User: The target is a ribosomal protein L7Ae family protein from Paenibacillaceae: MVTGDEIVLKAIRSSEAKLVILAGDASDNTLKKFRDKCGSYKIPLVIGFDRESLGTSVGKPERVVLAVTDQGFAEMISKKMETMSEVEYIE

The starting antibody Fv, numbered sequentially along each chain, is: VH: QVQLVQSGGEVKKPGASVKVSCKASGYSSSIKELSWVRQAPGQGLEWMGWIFSRESDTKYAQKVQGRVSMTIDTHTSTANMELRSLRSDDTAVYYCAKFFEIIYGTVSIMIIAVWGQGTTVTVSS VL: DVVMTQSPLSLPVTLGQPASISCRSSQSLLYEGGLIVLSWFQQRPGQSPRRLIYKGSDRVSGVPDRFSGSGSGTDFTLKISRVEAEDVGVYYCMQELLSGPTFGGGTKVEIK

Predicted starting complex, target first:
Amino acid sequence: MVTGDEIVLKAIRSSEAKLVILAGDASDNTLKKFRDKCGSYKIPLVIGFDRESLGTSVGKPERVVLAVTDQGFAEMISKKMETMSEVEYIE
Amino acid sequence: QVQLVQSGGEVKKPGASVKVSCKASGYSSSIKELSWVRQAPGQGLEWMGWIFSRESDTKYAQKVQGRVSMTIDTHTSTANMELRSLRSDDTAVYYCAKFFEIIYGTVSIMIIAVWGQGTTVTVSS
Amino acid sequence: DVVMTQSPLSLPVTLGQPASISCRSSQSLLYEGGLIVLSWFQQRPGQSPRRLIYKGSDRVSGVPDRFSGSGSGTDFTLKISRVEAEDVGVYYCMQELLSGPTFGGGTKVEIK
């Protein structure tokens, strides 16, 4: 996984990002930026975690945005989100 | 895991209002978005609306538009749905549901991940 | 609103026999990239609903392979190849657009 606005934007533009995860409490400007970029590059965007949960998943206090760069891992996360009644942790 | 625990059942008279609460608990218990779905006795599921805590963004189903209000208090991880001007056909089990938004280009979908246990509201004279 | 129409409303089935449930939408649920915005839910007596099928045909992990979804555009089908006693309940199709998700009217599956 990669994190940070510019690092994630680079991963989107290079098609290294396979899934982008955005905190539900992100600012309107951040939401618009990543919605627009993910839409342009055909990368799925998931919203519904908070910044503390995203930060914990990468060993940080908080993070607003993550990109999953491994296709198999992105598919596993997407499947768990679309089909499960619980989401405990982003690995 | 997130668990959604709803307030207890209620009996109301026509014309009254009801407020159903939904509280998230467990790991990562902050809720930023919820949907509400109801089910009349022996009937199917009916979506009522959703709310995002961001900008208090809401959308209500047409059938309840004008009579429903939804709120989320992110500090207490508690959501409320208020339905006003109750009628007998509002008798139902009311569910809160945690969802994720997934955006595929210009298409946004709502994926329900967790359901509350349901709250029975009975409207009778 | 996207209207979801299910048939039949009631489906009595003999154990071990197949079951087929139809769902039609008032607009296409097929979007760019082959995305189908359609799920199937099962609600057992006294329980909250649970998802069985998403994206029209993909099974949720742990759902038996006797459940299959098919269809595209406006016509969708849920099949149970061999009905078991635990399959009793009400089945709903749902279109999951955030702009206004809607459920079908439900199909009650019973053992006769």

Model: All structures and effects described here come from computational prediction and may not reflect real binding.

User: VH S28 hydrogen-bonds to target S53, VH R54 lies against target L31 near R35, and VH A113 grazes target M84 and S85. Is binding enhanced by VH S28G/R54S/A113T?

Model: No, predicted binding is greatly diminished. The mutant has no reliable placement on the target, and the three edits cannot be judged separately. The starting design remains the template, the best so far, on which each mutant is built.

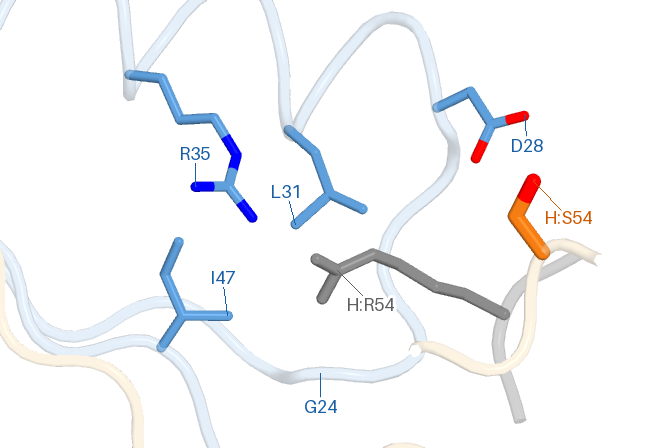
VH R54S near target L31 and R35, with the old side chain gray, the new one orange and target residues blue. Throughout, dashed lines are the polar contacts of just the one model drawn; the description keeps to bonds found in a majority of the models.

User: VH I103, in CDR-H3, touches target R35 and L45 and makes a backbone hydrogen bond with L45. If we make VH I103T, do we lose affinity?

Model: Yes, predicted affinity falls steeply, and the binding mode becomes uncertain. Threonine is smaller and more polar, so it probably cannot supply the hydrophobic cover that supports pairing with this target strand.

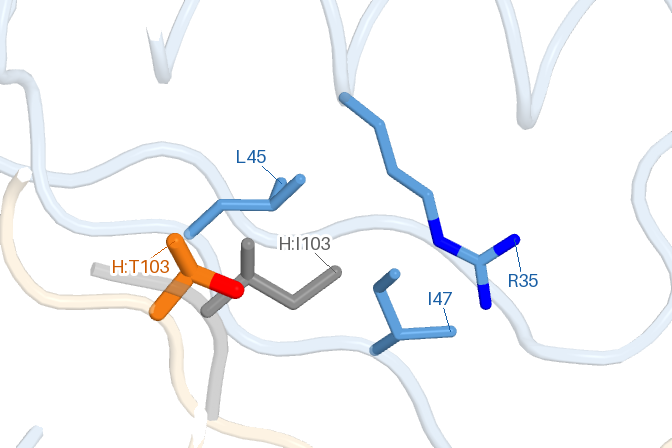
VH I103T beside target R35, L45 and I47.

User: VH I102 rests against target V46 and E82, VL E32 forms a salt bridge with target K42, and VL V60 touches target T83. True or false: VH I102H with VL E32G/V60D binds less tightly than the template.

Model: True, it is predicted to bind far less tightly, with no dependable pose. Losing two hydrophobic side chains and a salt-bridge partner could each contribute.

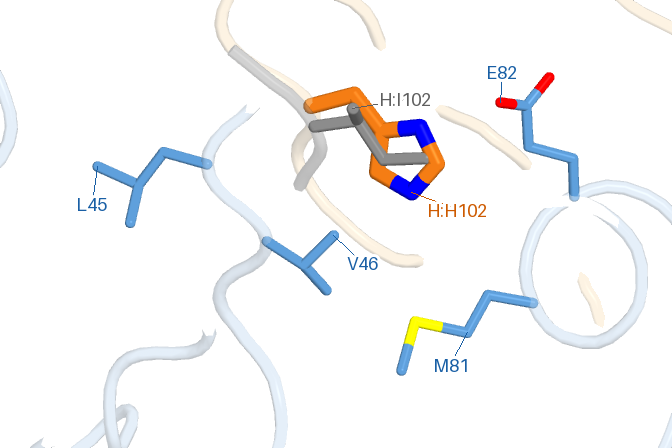
VH I102H, laid onto the template's pose, near target V46 and E82.

User: VH K32, in CDR-H1, leans on target D25. How would VH K32N change engagement with the target?

Model: It strengthens predicted engagement, and this mutant becomes the template. VH N32 touches target G24 as well as D25, so the shorter side chain may fit this loop more closely. VH S30 now meets target D50, and VH Y27 trades its contact with target Y89 for a hydrogen bond to T56, although VH K98 loses its bond to target G48.

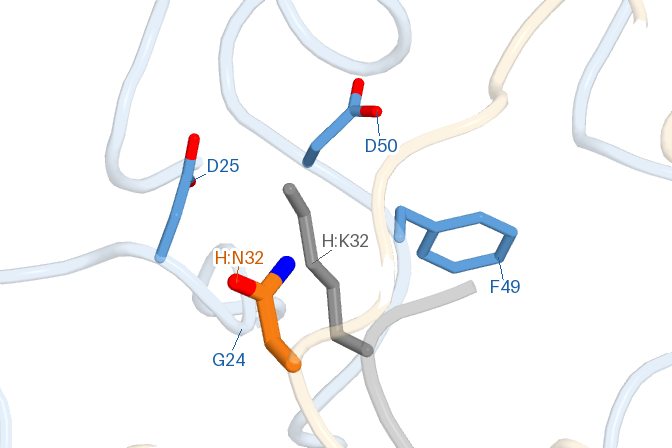
VH K32N beside target G24, D25 and D50.

User: VH F100 covers target G48, F49, M84 and Y89. Does VH F100S weaken the interaction?

Model: Yes, the modelled interaction is much weaker, and no convincing complex emerges. A small polar serine probably leaves this largely hydrophobic patch unfilled.

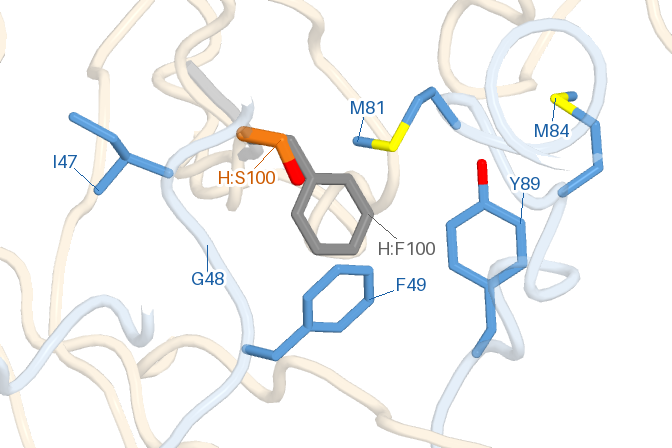
VH F100S facing target G48, F49, M84 and Y89.

User: The framework residue VL Y54 lies against target E82 and T83. What is the net effect of VL Y54D?

Model: A net loss in predicted binding. The ring's contacts give way to a negative charge near target E82, which likely repels it. VH I102 also loses touch with E82, though VL R51 gains contact there.

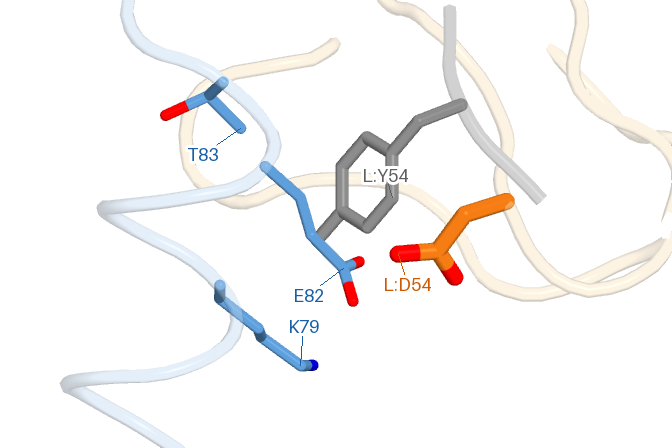
VL Y54D near target E82 and T83.

User: VH E55, in CDR-H2, touches target D28, which is also negative. Is binding enhanced by VH E55G?

Model: No, predicted binding is essentially unaltered, so the template keeps E55. Glycine makes no lasting target contact, and the relief from repulsion may simply offset the lost packing.

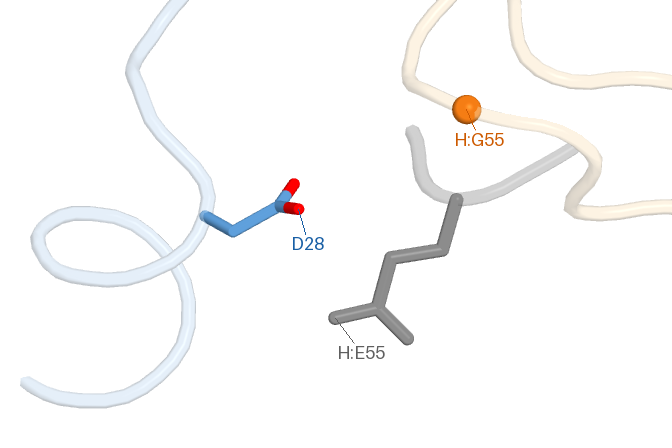
VH E55G near target D28.

User: VH Y27 hydrogen-bonds to target T56, and VH I103 touches target R35 and L45. VH Y104 rests on target P44 and E82, hydrogen-bonding to the latter. If we make VH Y27F/I103L/Y104W, do we lose affinity?

Model: Yes, predicted affinity falls. VH L103 keeps the isoleucine's contacts, but VH F27 only brushes target V87 and VH W104 only brushes target E82. The missing tyrosine hydrogen bonds are plausible causes, though neither edit is isolated.

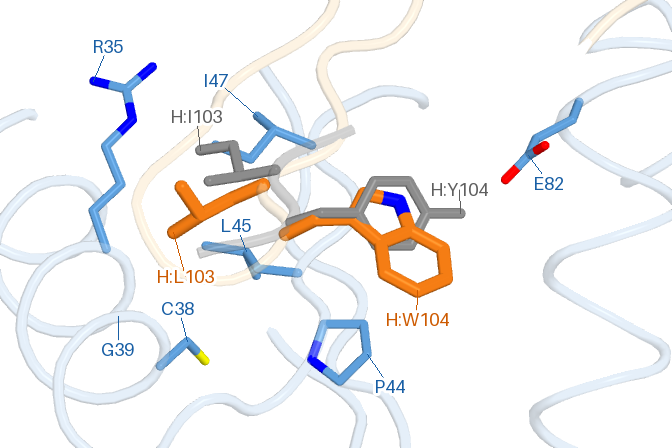
VH I103L/Y104W near target R35, P44, L45 and E82.

User: VH S28 hydrogen-bonds to target D50 and S53, VH N32 touches target G24 and D25, and VH A113 skims target M84 to E86. True or false: VH S28G/N32Q/A113T binds less tightly than the template.

Model: True, it is expected to bind much less tightly. VH Q32 keeps the asparagine's contacts and VH T113 settles against target M84, but VH G28 loses the serine's hydrogen bonds. That may matter, though the other edits could share the cost.

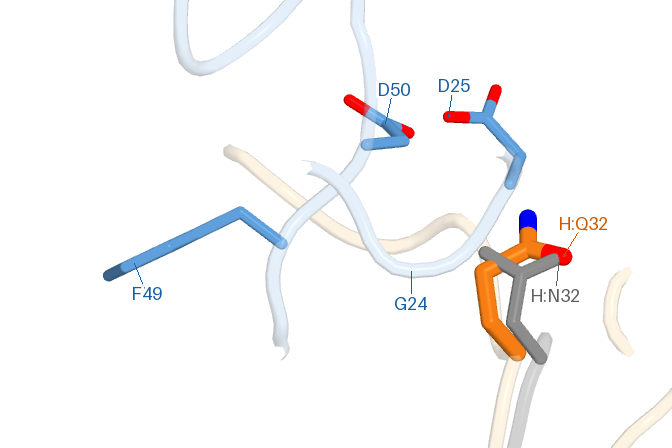
VH N32Q beside target G24 and D25.

User: VH I102 contacts target V46 and E82. How would VH I102T change engagement?

Model: It weakens predicted engagement. Threonine still touches target V46 but no longer reaches E82, suggesting that a larger nonpolar side chain better spans the gap between target strand and helix.

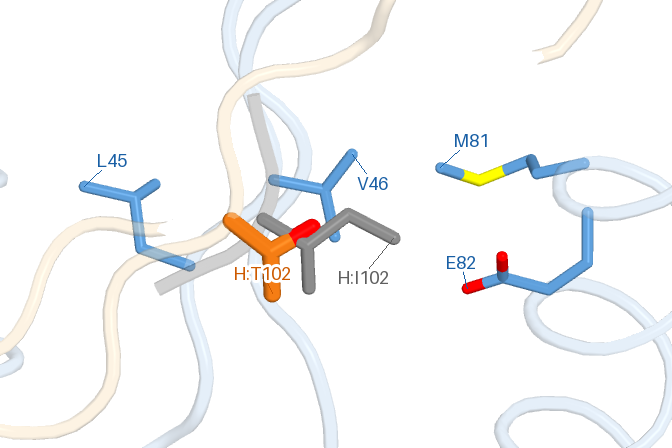
VH I102T near target V46 and E82.

User: VH L34, in CDR-H1, has no stable contact with the target. Does VH L34A weaken the interaction?

Model: No, the modelled interaction tightens, and this mutant is the new template. Alanine makes no stable contact either, so the contacts do not explain the gain. A smaller side chain might let the neighbouring loops settle differently.

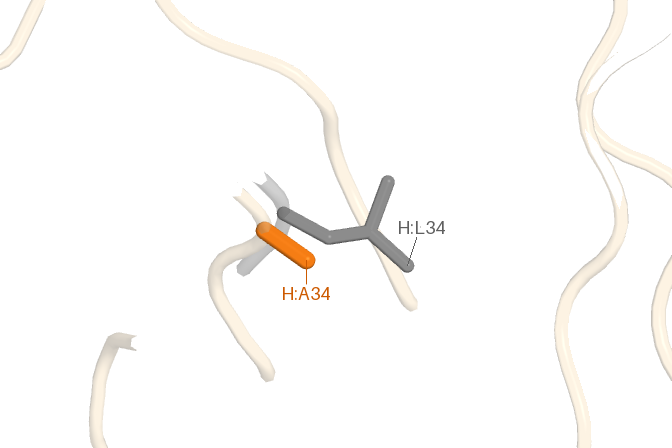
VH L34A, with no target residue close enough to be drawn.

User: VH F100 now covers target G48, F49, M81 and M84. VH G105 just reaches target G39, and VL V60 touches target T83. What is the net effect of VH F100L/G105Y with VL V60D?

Model: A net loss in predicted binding. The Fv shifts, putting VH L100 against target V46, F49, M81 and E82, and VH Y105 against target K42. VL D60 nearly leaves target T83, and VH S28 loses its bond to target D50. New bulk or new charge could be responsible, but no single edit can be blamed.

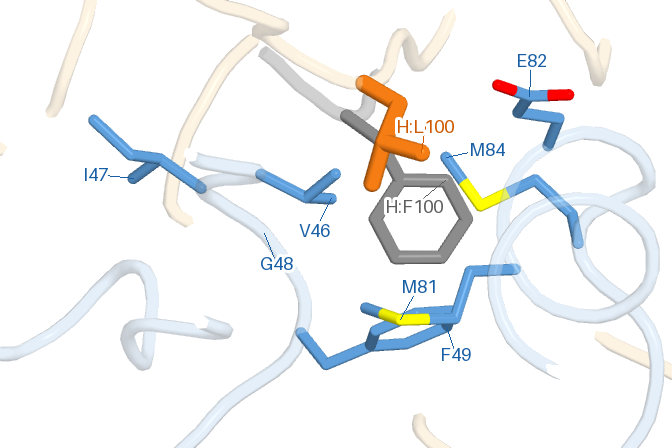
VH F100L among target V46, F49, M81 and E82.

User: In this template, VH A113 makes a backbone hydrogen bond with target E86. Is binding enhanced by VH A113T alone?

Model: No, predicted binding is diminished. The bond disappears, and threonine only grazes target M84 and S85. Its branched side chain may hinder a close backbone approach, which could also have hurt the earlier mutants carrying it.

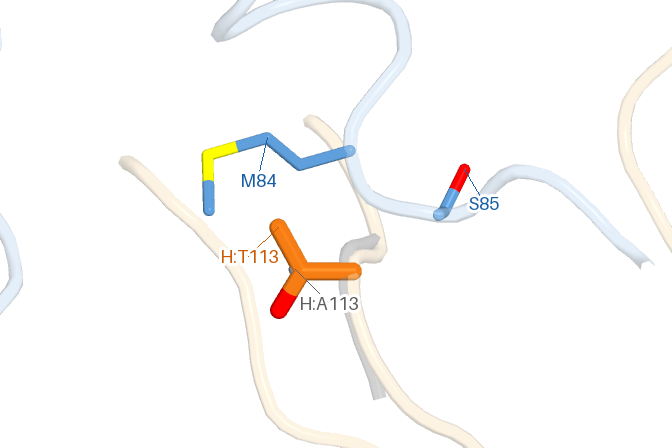
VH A113T beside target M84 and S85.

User: VH E33 has no stable target contact, VH R54 touches target L31 near the like-charged R35, and VH F100 covers target G48, F49, M81 and M84. If we make VH E33M/R54G/F100L, do we lose affinity?

Model: No, we gain predicted affinity, and this becomes the template. The pose shifts: VH M33 meets target I47, VH L100 sits against target G48, F49 and M81, and VH G54 stays only lightly in touch with target D28 and L31. VH F52 gains contact with target L31 and I47. Added hydrophobic contact and less repulsion from R35 probably help, but the credit belongs to the combination.

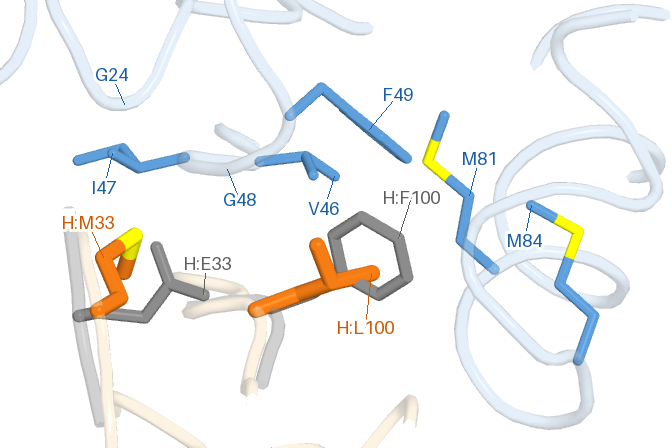
VH E33M/F100L near target I47, G48, F49 and M81.

User: VH V114 makes no lasting target contact in this pose. True or false: VH V114K binds less tightly than the template.

Model: False; predicted binding is roughly equal, and the template keeps valine. Lysine finds no steady partner either, even with target E86 nearby, so its charge seems to add little.

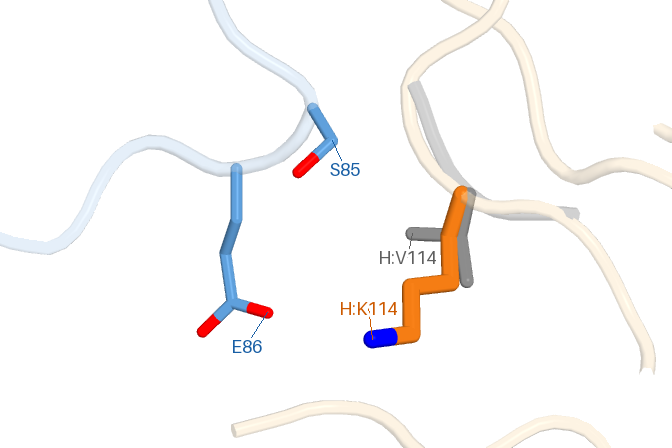
VH V114K near target S85 and E86.

User: VH E101 forms a salt bridge with target R35, touches target I47 and hydrogen-bonds to it backbone to backbone. How would VH E101L change engagement?

Model: It greatly weakens predicted engagement. Leucine preserves both interactions with target I47 but cannot form the salt bridge, which points to that charge pair as the main loss. VH E55 and I103 also lose contact with target L31 and I47, respectively.

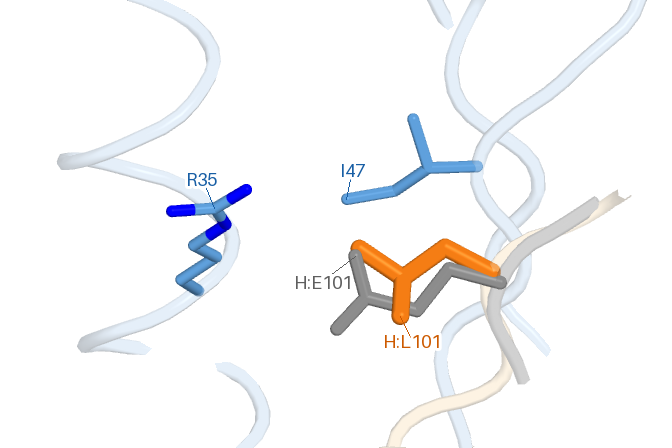
VH E101L beside target R35 and I47.

User: VH I103 touches target L45 and I47, VH Y104 rests on target P44 and hydrogen-bonds to E82, and VH A113 skims target M84 to E86. Does VH I103Y/Y104Q/A113D weaken the interaction?

Model: Yes, the predicted interaction weakens sharply. VH Y103 keeps the backbone bond to target L45 and reaches R35 and G39, and VH D113 touches target M84. However, VH Q104 has no stable contact, and VH F52 comes away from target L31 and I47. Those losses may outweigh the new contacts, though the edits are not separable.

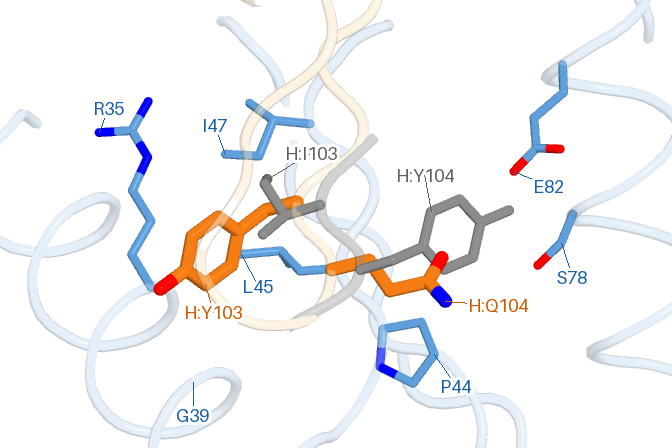
VH I103Y/Y104Q near target R35, P44, L45 and E82.

User: VH F52, in CDR-H2, lies against target G24, L31 and I47. What is the net effect of VH F52E?

Model: A large net loss in predicted binding. Glutamate gains a salt bridge with target R35 but gives up the ring's contacts, and VH I103 loses target I47. Covering this hydrophobic surface appears to be worth more than another charge pair.

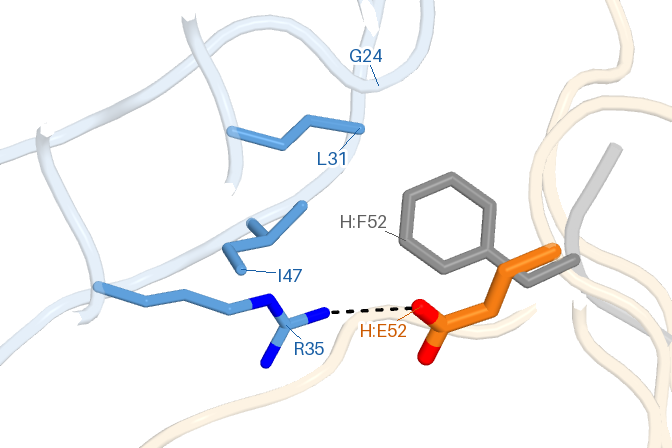
VH F52E near target G24, L31, R35 and I47.

User: Which design is best overall, and what does this target want from a binder?

Model: The best carries VH K32N/E33M/L34A/R54G/F100L with VL unchanged, and is predicted to bind far better than the start. Its sequence is: VH: QVQLVQSGGEVKKPGASVKVSCKASGYSSSINMASWVRQAPGQGLEWMGWIFSGESDTKYAQKVQGRVSMTIDTHTSTANMELRSLRSDDTAVYYCAKFLEIIYGTVSIMIIAVWGQGTTVTVSS VL: DVVMTQSPLSLPVTLGQPASISCRSSQSLLYEGGLIVLSWFQQRPGQSPRRLIYKGSDRVSGVPDRFSGSGSGTDFTLKISRVEAEDVGVYYCMQELLSGPTFGGGTKVEIK

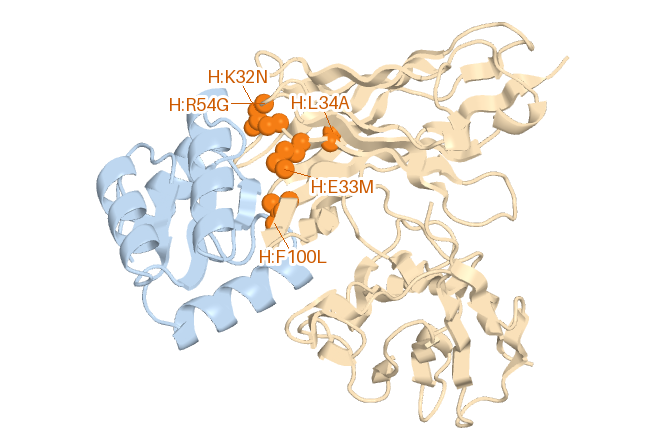
The final complex, with the target pale blue, the binder pale orange and side chains that differ from the start as orange spheres.

The predictions favor a CDR-H3 that pairs with the target's strand, through backbone bonds from VH 101 to target I47 and VH 103 to target L45. Around that pairing they favor hydrophobic side chains: leucine or phenylalanine at VH 100 against target F49 and M81, isoleucine at VH 102 and 103, and phenylalanine at VH 52 over target L31 and I47.

The favored polar partners are glutamate at VH 101 for target R35 and asparagine at VH 32 beside target G24 and D25. Tyrosine suits VL 54 against target E82, and alanine suits VH 34 and 113. VH S28, M33, G54 and Y104 are also worth keeping, though their evidence comes only from combined edits.

The predictions disfavor small polar residues at VH 100, 102 and 103, an acid at VL 54 next to target E82, losing the charge at VH 101, and trading the hydrophobic cover at VH 52 for a salt bridge.